# Minibinder replacements against a DUF7793 protein

The target was a DUF7793 domain-containing protein from Saprospira grandis; the sequence used may be a single domain of it.

Its binding site combined helices, strands and loops, with a largely hydrophobic surface and some polar and positively charged residues. The starting binder had 63 residues and three helices, the second making most of the contacts.

Target sequence: MLGNKYYFFLFKKMYISGKNINPQIIMMTEELIRLKSIGPIDYYLRPDKIIYAKFDASKKSLTVKDIDESLLLLEEQAKIQGQALLVLVNLHQMPSLPIEVRKHLRSKEVSQFHENSKATALVISNSLSRLLGNLLLTLVTGQVIKLFATEEKAIDWLKQL

Starting binder sequence: DDEITIDDLLAMSPAEKEAVKERFEQLADIALFFFAGPDGNEEVYRKARREFNRILFGTDDDD

Modelled complex:
Amino acid sequence: MLGNKYYFFLFKKMYISGKNINPQIIMMTEELIRLKSIGPIDYYLRPDKIIYAKFDASKKSLTVKDIDESLLLLEEQAKIQGQALLVLVNLHQMPSLPIEVRKHLRSKEVSQFHENSKATALVISNSLSRLLGNLLLTLVTGQVIKLFATEEKAIDWLKQL
Amino acid sequence: DDEITIDDLLAMSPAEKEAVKERFEQLADIALFFFAGPDGNEEVYRKARREFNRILFGTDDDD
């Protein structure tokens, strides 16, 4: 009930300002818009236009098809926004990767989508995994990617770009 | 939240270092997906693996 009252208040405030605003658009700009679930990954569009990808532990396997579908989704979103994306990735519940998926992730087919991302923030709560990720990123050039312990810090960083 | 340092990593047993290597490789594959570079992910992966091996094992092997 509190959520409905809050949305109603915001809708009236924006409507009184005299803007020609679709009420459904107002409601959606305060919440995550669910784009698609692809294998173990849930994709959302945030009100600030950041693409939010969250791994869901209830899904057991990531497949090559899931990777390809994810790349197409990101390409479509970049076209819709008219720019390369800001991406937030929550890796807390990332499943083990089958060998065929790992090989595909290294292939030229994946690299051909490199222009869809302006910056990527990875959220990893495990400090060992963050140390390993930071070691990995010492070799990244020309790409804007950073690791964080929390989503809040990752979002703050992405908004500064 | 106890931050793990490189010294903690170096103090691990050989078996623990091998397990950490596997974790590093899986993390590298996922991270490279979300920022895939224009020259392909194999070169970035190999450089990262070589640097990791140098830090943990004192070798420059490029497996």

No experiments underlie this account: all structures and binding outcomes are computed predictions. A script chose each replacement and made it in the best design so far, called the parent, against which the mutant was compared. Replacements always refer to the binder.

## A28Q

A28Q was predicted to diminish binding. Both alanine and glutamine at this helix 2 position packed against target L136, so the longer side chain found no new partner, and binder A36 lost contact with target V110. A polar amide may be a poor neighbour for the leucine. The starting design remained the parent.

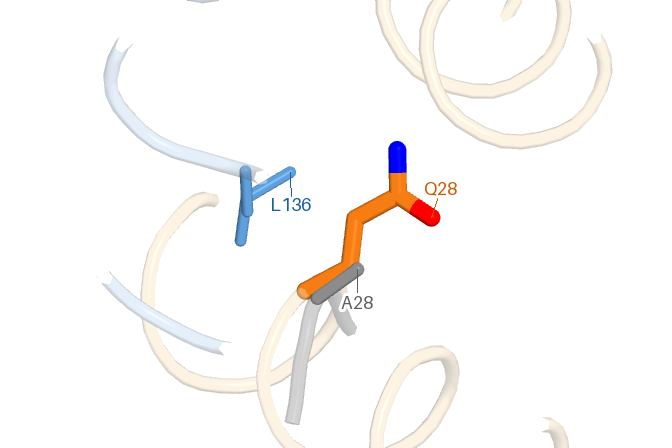
A28Q beside target L136, with the old side chain in gray, the new one in orange and target residues in blue. Here and below, any dashes link polar atoms that lie close in one sampled model; the text counts only contacts that most of the models share.

## Q26S

The Q26S mutant was predicted to bind worse and was dropped. In helix 2, Q26 only grazed target S96, L97 and R102, and serine was similarly distant from M94, L97 and R102. Elsewhere, binder L9 lost its packing on target L132, and binder R23 its hydrogen bond to target S129. The effect may have been indirect, since serine supports a helix less well than glutamine.

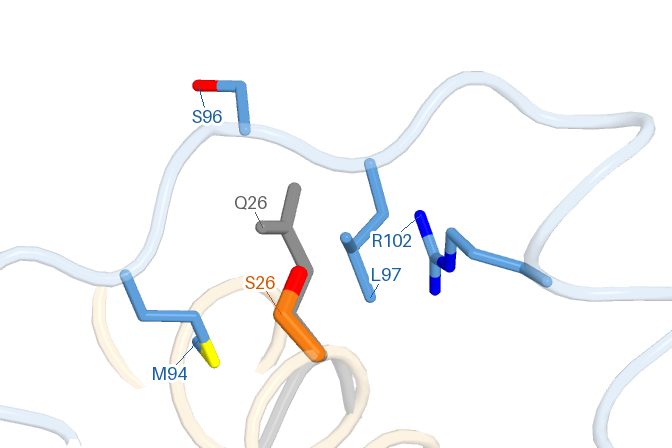
Q26S with target M94, S96, L97 and R102.

## G37T

G37T left predicted binding about the same. Glycine and threonine in this loop both made only marginal contact with target S111, H114 and Q143. Binder F34 and N41 gained contacts while L9 and A36 lost some, with no clear net benefit, so the parent stayed.

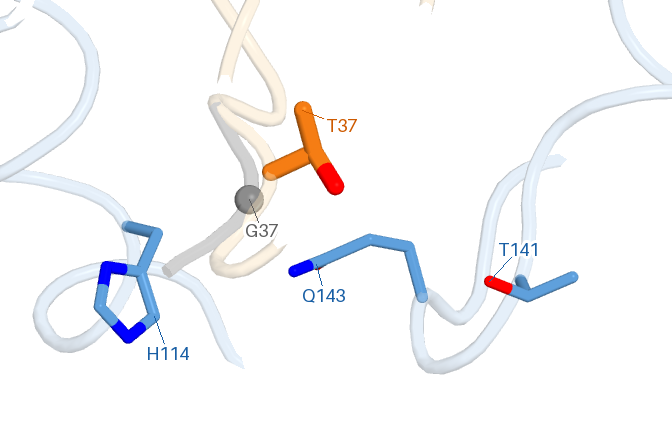
G37T with target H114, T141 and Q143.

## P38K

Predicted binding was also little changed by P38K, which was not kept. The loop proline had packed against target H114, whereas lysine merely brushed target Q143. The proline contact was apparently dispensable, or offset by new packing from binder F34 and N41.

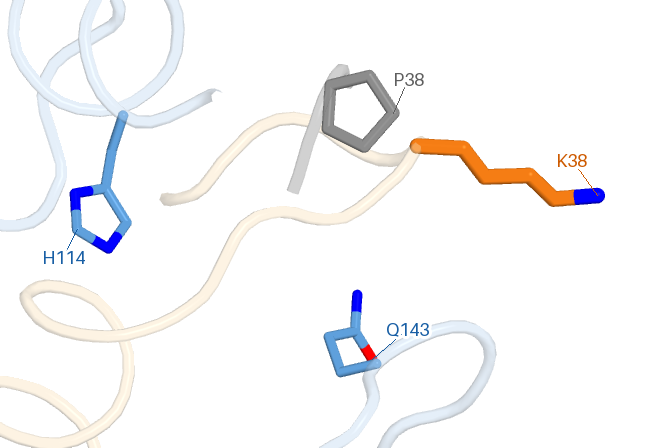
P38K with target H114 and Q143.

## F33D

F33D was predicted to diminish binding severely. F33, in helix 2, had sat among target I67, L71, L105 and V110, and the mutant could not be placed on the target with confidence. Aspartate would leave much of this hydrophobic pocket empty and put a charge where little could compensate for it. Phenylalanine was retained.

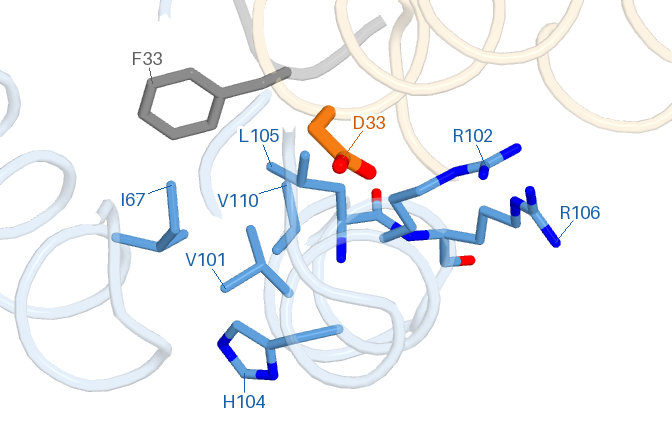
F33D laid onto the parent's pose, with target residues including I67, L105 and V110.

## L27K

With L27K, the binder was predicted to bind far worse. The helix 2 leucine had packed against target S129 and L132, while the lysine mutant had no reliable binding position. The likely cost was forcing a charged group into a mostly nonpolar part of the interface. The replacement was discarded.

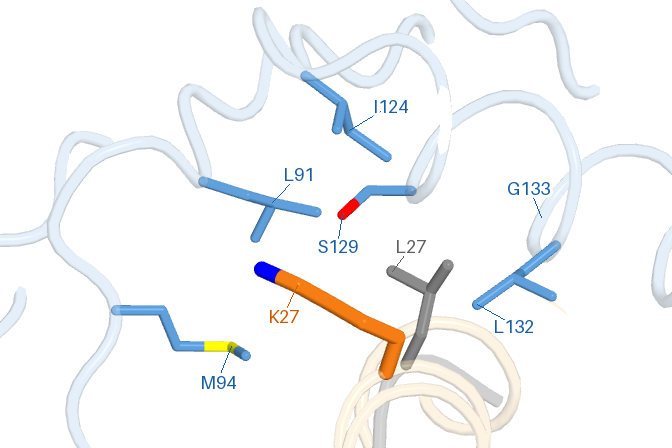
L27K with target L91, M94, I124, S129, L132 and G133.

## Y45D

Y45D was predicted to diminish binding sharply and was rejected. The tyrosine in helix 3 had both packed against target R106 and hydrogen-bonded to it. Aspartate formed a salt bridge with the same arginine but lost the packing. This suggested that a broad ring against the arginine was worth more here than an opposite charge.

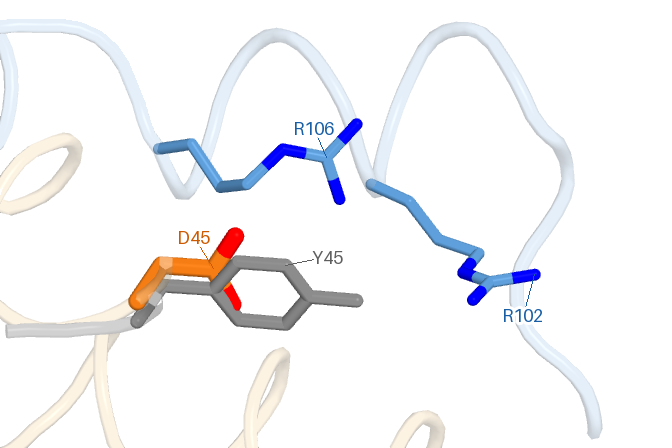
Y45D with target R102 and R106.

## I4M

I4M made no appreciable difference to predicted binding. In the N-terminal loop, isoleucine had packed only on target L128. Methionine also reached target S127 and L131, and a backbone hydrogen bond formed to S127. The added contacts did not translate into a gain, and the parent was unchanged.

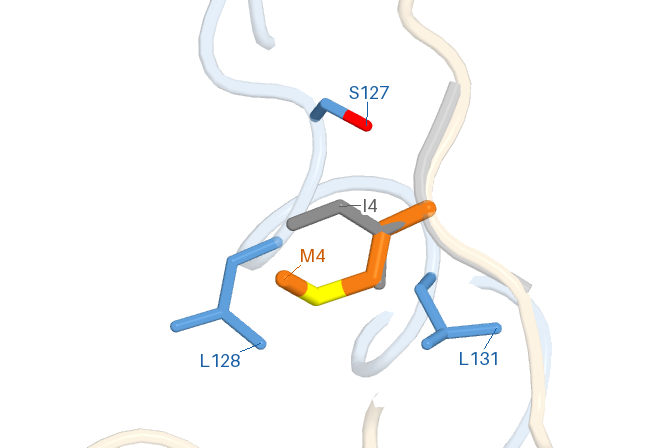
I4M with target S127, L128 and L131.

## F35L

The F35L mutant was predicted to bind about as well as the parent and was not adopted. In the loop after helix 2, F35 had packed on target L137, V140, Q143 and I145. Leucine kept all but L137, while binder Y45 lost its hydrogen bond to target R106. The aromatic ring seemed unnecessary here.

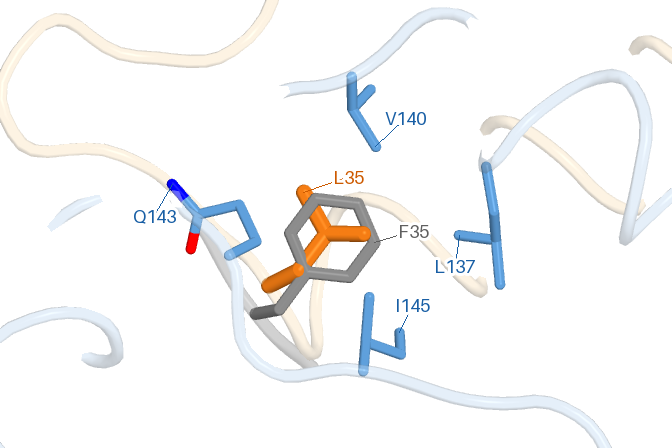
F35L with target L137, V140, Q143 and I145.

## F35N

F35N was predicted to boost binding and became the parent. Asparagine gave up target L137 and V140, but packed on T120 and I145. Its backbone hydrogen-bonded to target Q143, and its side chain to the backbone of target V144. Binder F34 also gained packing on target A53 and F55. A small amide probably suited this strand edge by satisfying backbone groups that phenylalanine and leucine side chains could not.

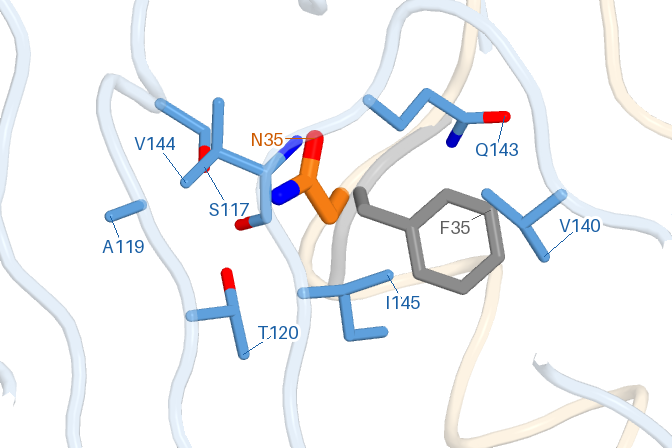
F35N with target residues including T120, V140, Q143, V144 and I145.

## F24N

F24N, made in the F35N parent, was predicted to diminish binding. The helix 2 phenylalanine had spanned target L132 and L136, but asparagine reached only L132. Binder R23 and L27 both slipped off L132, although they found other contacts. This leucine-rich surface appeared to need a larger, nonpolar partner, and F24 stayed.

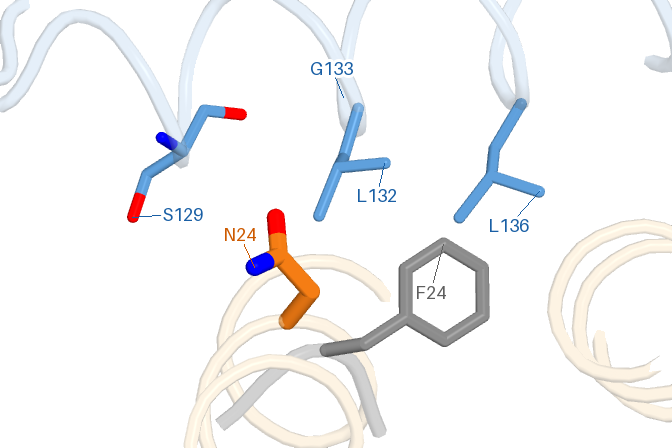
F24N with target S129, L132, G133 and L136.

## I4Y

The I4Y mutant was predicted to bind better, making I4Y/F35N the parent. In the preceding model, I4 already packed on target S127 and L128 and had a backbone hydrogen bond to S127. Tyrosine kept these and added target L131, while binder N41 gained a backbone hydrogen bond with target R106. Methionine had reached the same residues without benefit in an earlier parent, so reach alone did not explain the gain. The flat, rigid ring may have fitted better.

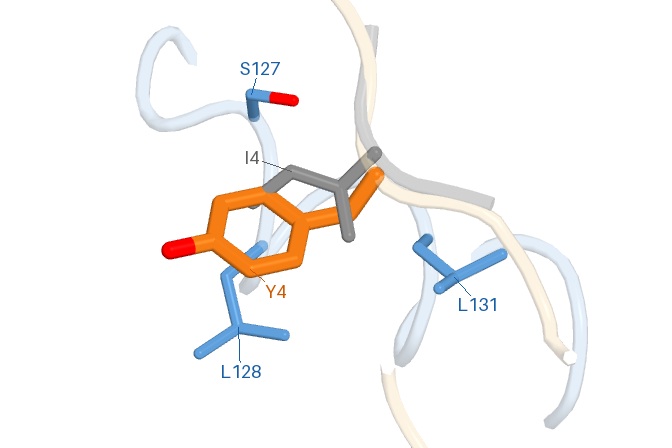
I4Y with target S127, L128 and L131.

## A36P

For A36P, predicted binding stayed roughly level. Proline preserved this loop residue's backbone hydrogen bond to target H114 and added packing on target V110, F113 and H114. Other contacts shifted both ways, with binder Y4 losing its hydrogen bond to target S127 and V44 leaving target V140. The loop tolerated proline, but it was not carried forward.

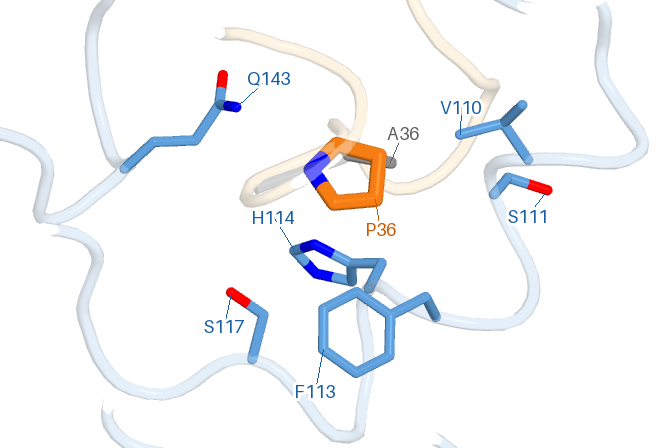
A36P with target residues including V110, F113 and H114.

## I30P

I30P was predicted to bind far worse and was discarded. Isoleucine had packed against target F55, M94, L97 and L105, of which proline kept only M94 and L97. Binder E22 and E25 lost their salt bridges to target R102, and Q26 its hydrogen bond to the backbone of target L97. Proline lacks the amide hydrogen that a helix needs, so it probably distorted helix 2 as well as underfilling the pocket.

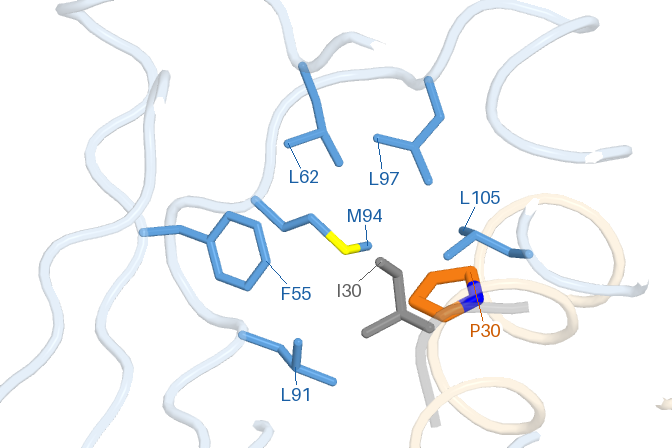
I30P with target residues including F55, M94, L97 and L105.

## F34N

A large drop in predicted binding followed F34N, so the parent stayed. F34, at the end of helix 2, had packed on target A53, V87 and V89, with backbone hydrogen bonds to target S117 and T120. No trustworthy complex emerged for the mutant. Asparagine had suited the neighbouring position, but was probably too small and polar for this pocket.

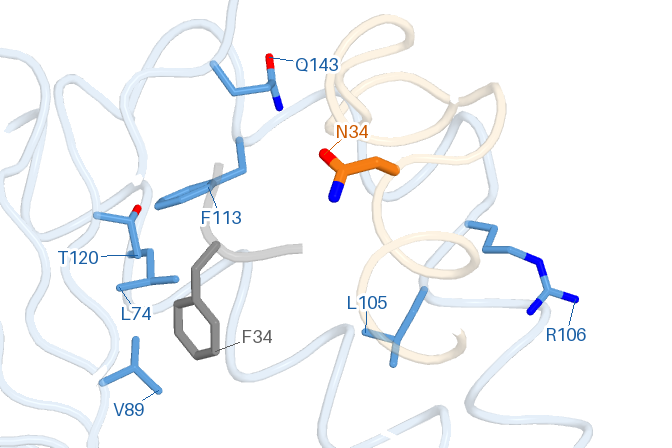
F34N laid onto the parent's pose, with target residues including L74, V89, F113 and T120.

## N35F

Restoring phenylalanine with N35F was predicted to diminish binding. The ring packed on target G142, Q143 and I145, but the hydrogen bonds to Q143 and V144 disappeared. Binder F34 also lost its packing on target A53 and its hydrogen bond to target S117. The reversal supported the value of N35, which was kept.

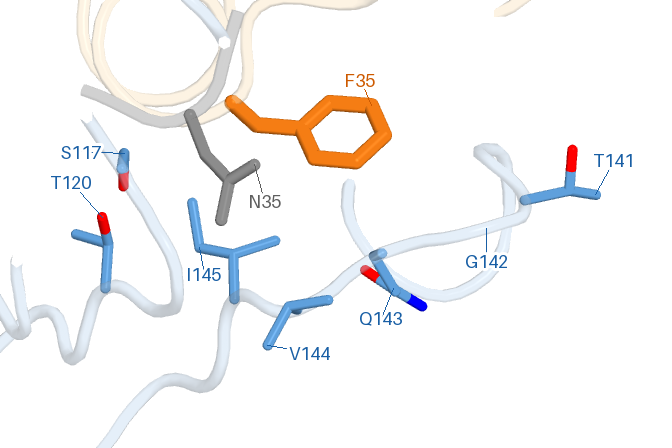
N35F with target residues including G142, Q143, V144 and I145.

## F34Y

F34Y was predicted to bind about equally well. Tyrosine retained the backbone hydrogen bonds and the packing on target A53 and V89. It lost V87, but reached target Y43, F55 and L74 and hydrogen-bonded to Y43. Taken with F34N, this suggested that the large ring mattered, while a hydroxyl with a partner was merely tolerated. The parent kept F34.

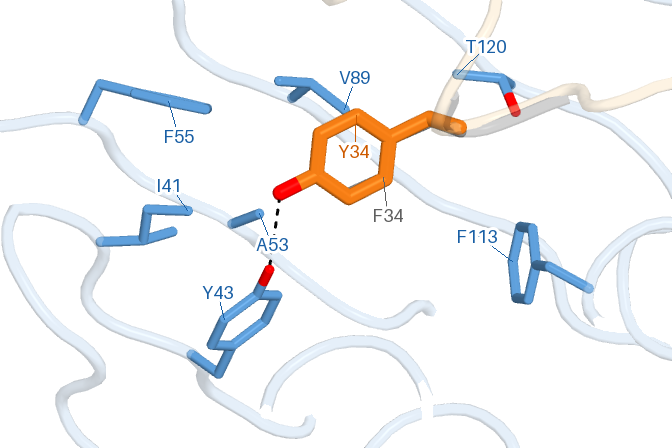
F34Y with target residues including Y43, A53, F55 and V89.

## D29L

D29L was predicted to boost binding, and I4Y/D29L/F35N became the parent. The helix 2 aspartate had packed on target R102, L105 and R106 and formed salt bridges with both arginines. Leucine kept the packing without the salt bridges, and binder E25 also lost its bridge to R102. Meanwhile, binder F33, F34 and N35 gained packing on target I41, Y43 and T120, respectively. Leucine probably suited L105 and the nonpolar stems of the arginines, while costing less to bury and favoring the helix.

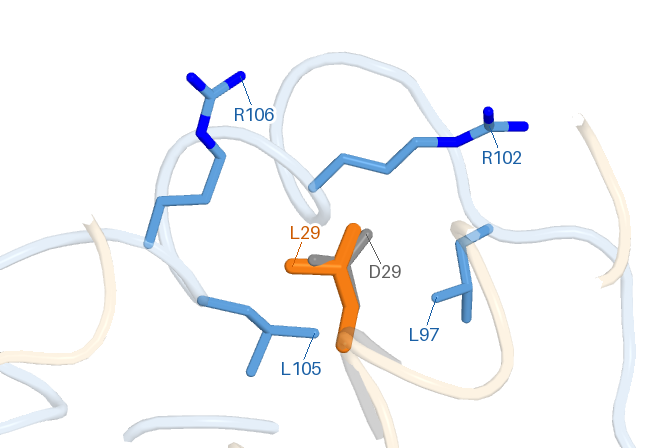
D29L with target L97, R102, L105 and R106.

## G37S

G37S had little effect on predicted binding and was not kept. Like glycine and threonine, serine hardly engaged target S111, H114 and Q143. Binder F24 gained contact with target L139 and F34 lost target L74, but the loop position itself seemed to contribute little.

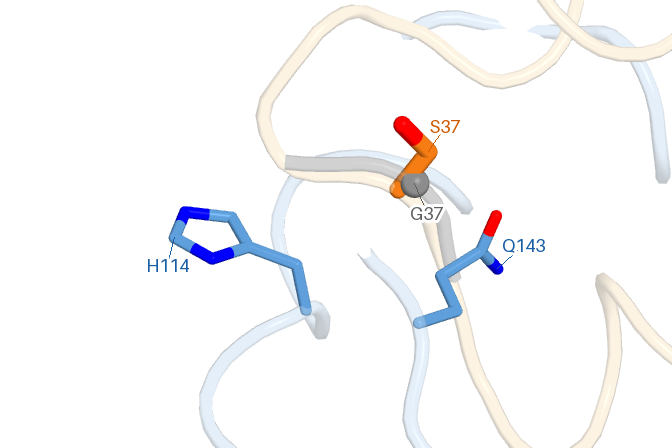
G37S with target H114 and Q143.

## The resulting design

The best design was I4Y/D29L/F35N. It was predicted to bind far better than the starting binder, and its interface was modelled with confidence.

Final binder sequence: DDEYTIDDLLAMSPAEKEAVKERFEQLALIALFFNAGPDGNEEVYRKARREFNRILFGTDDDD

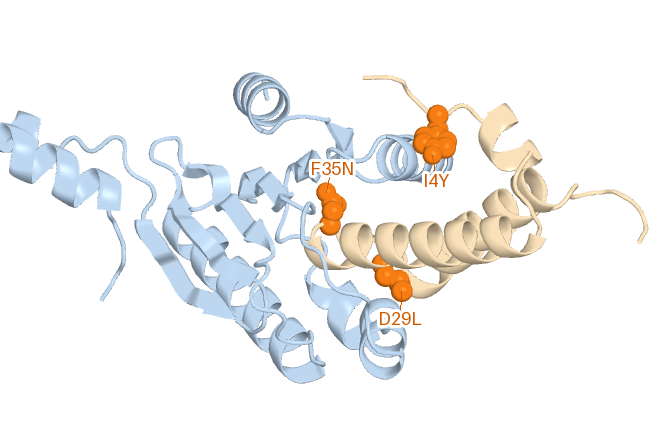
The whole final complex, with the target in pale blue, the binder in pale orange and side chains that differ from the start as orange spheres.

## What the target wanted from a binder

The predictions favored a hydrophobic face on helix 2. Binder F33 packed among target I67, L71 and L105, and position 34 suited phenylalanine or tyrosine against target A53, F55 and V89. Binder I30 covered target M94 and L97, while F24, L27 and the small A28 faced the target helix carrying S129, L132 and L136.

Around target R102 and R106, the predictions preferred packing to charge pairing at the positions tested: leucine at binder position 29 and tyrosine at 45 both outperformed aspartate. They also favored asparagine at 35, hydrogen-bonded to target Q143 and V144, and tyrosine at 4, against target L128 and L131. Loop positions 36 to 38 tolerated the replacements tried but offered no clear gain.

The changes to avoid, by these predictions, were charged or small polar side chains at the hydrophobic anchors, proline within helix 2, glutamine at 28 and serine at 26. Extra contacts alone, even a new salt bridge, did not reliably improve predicted binding.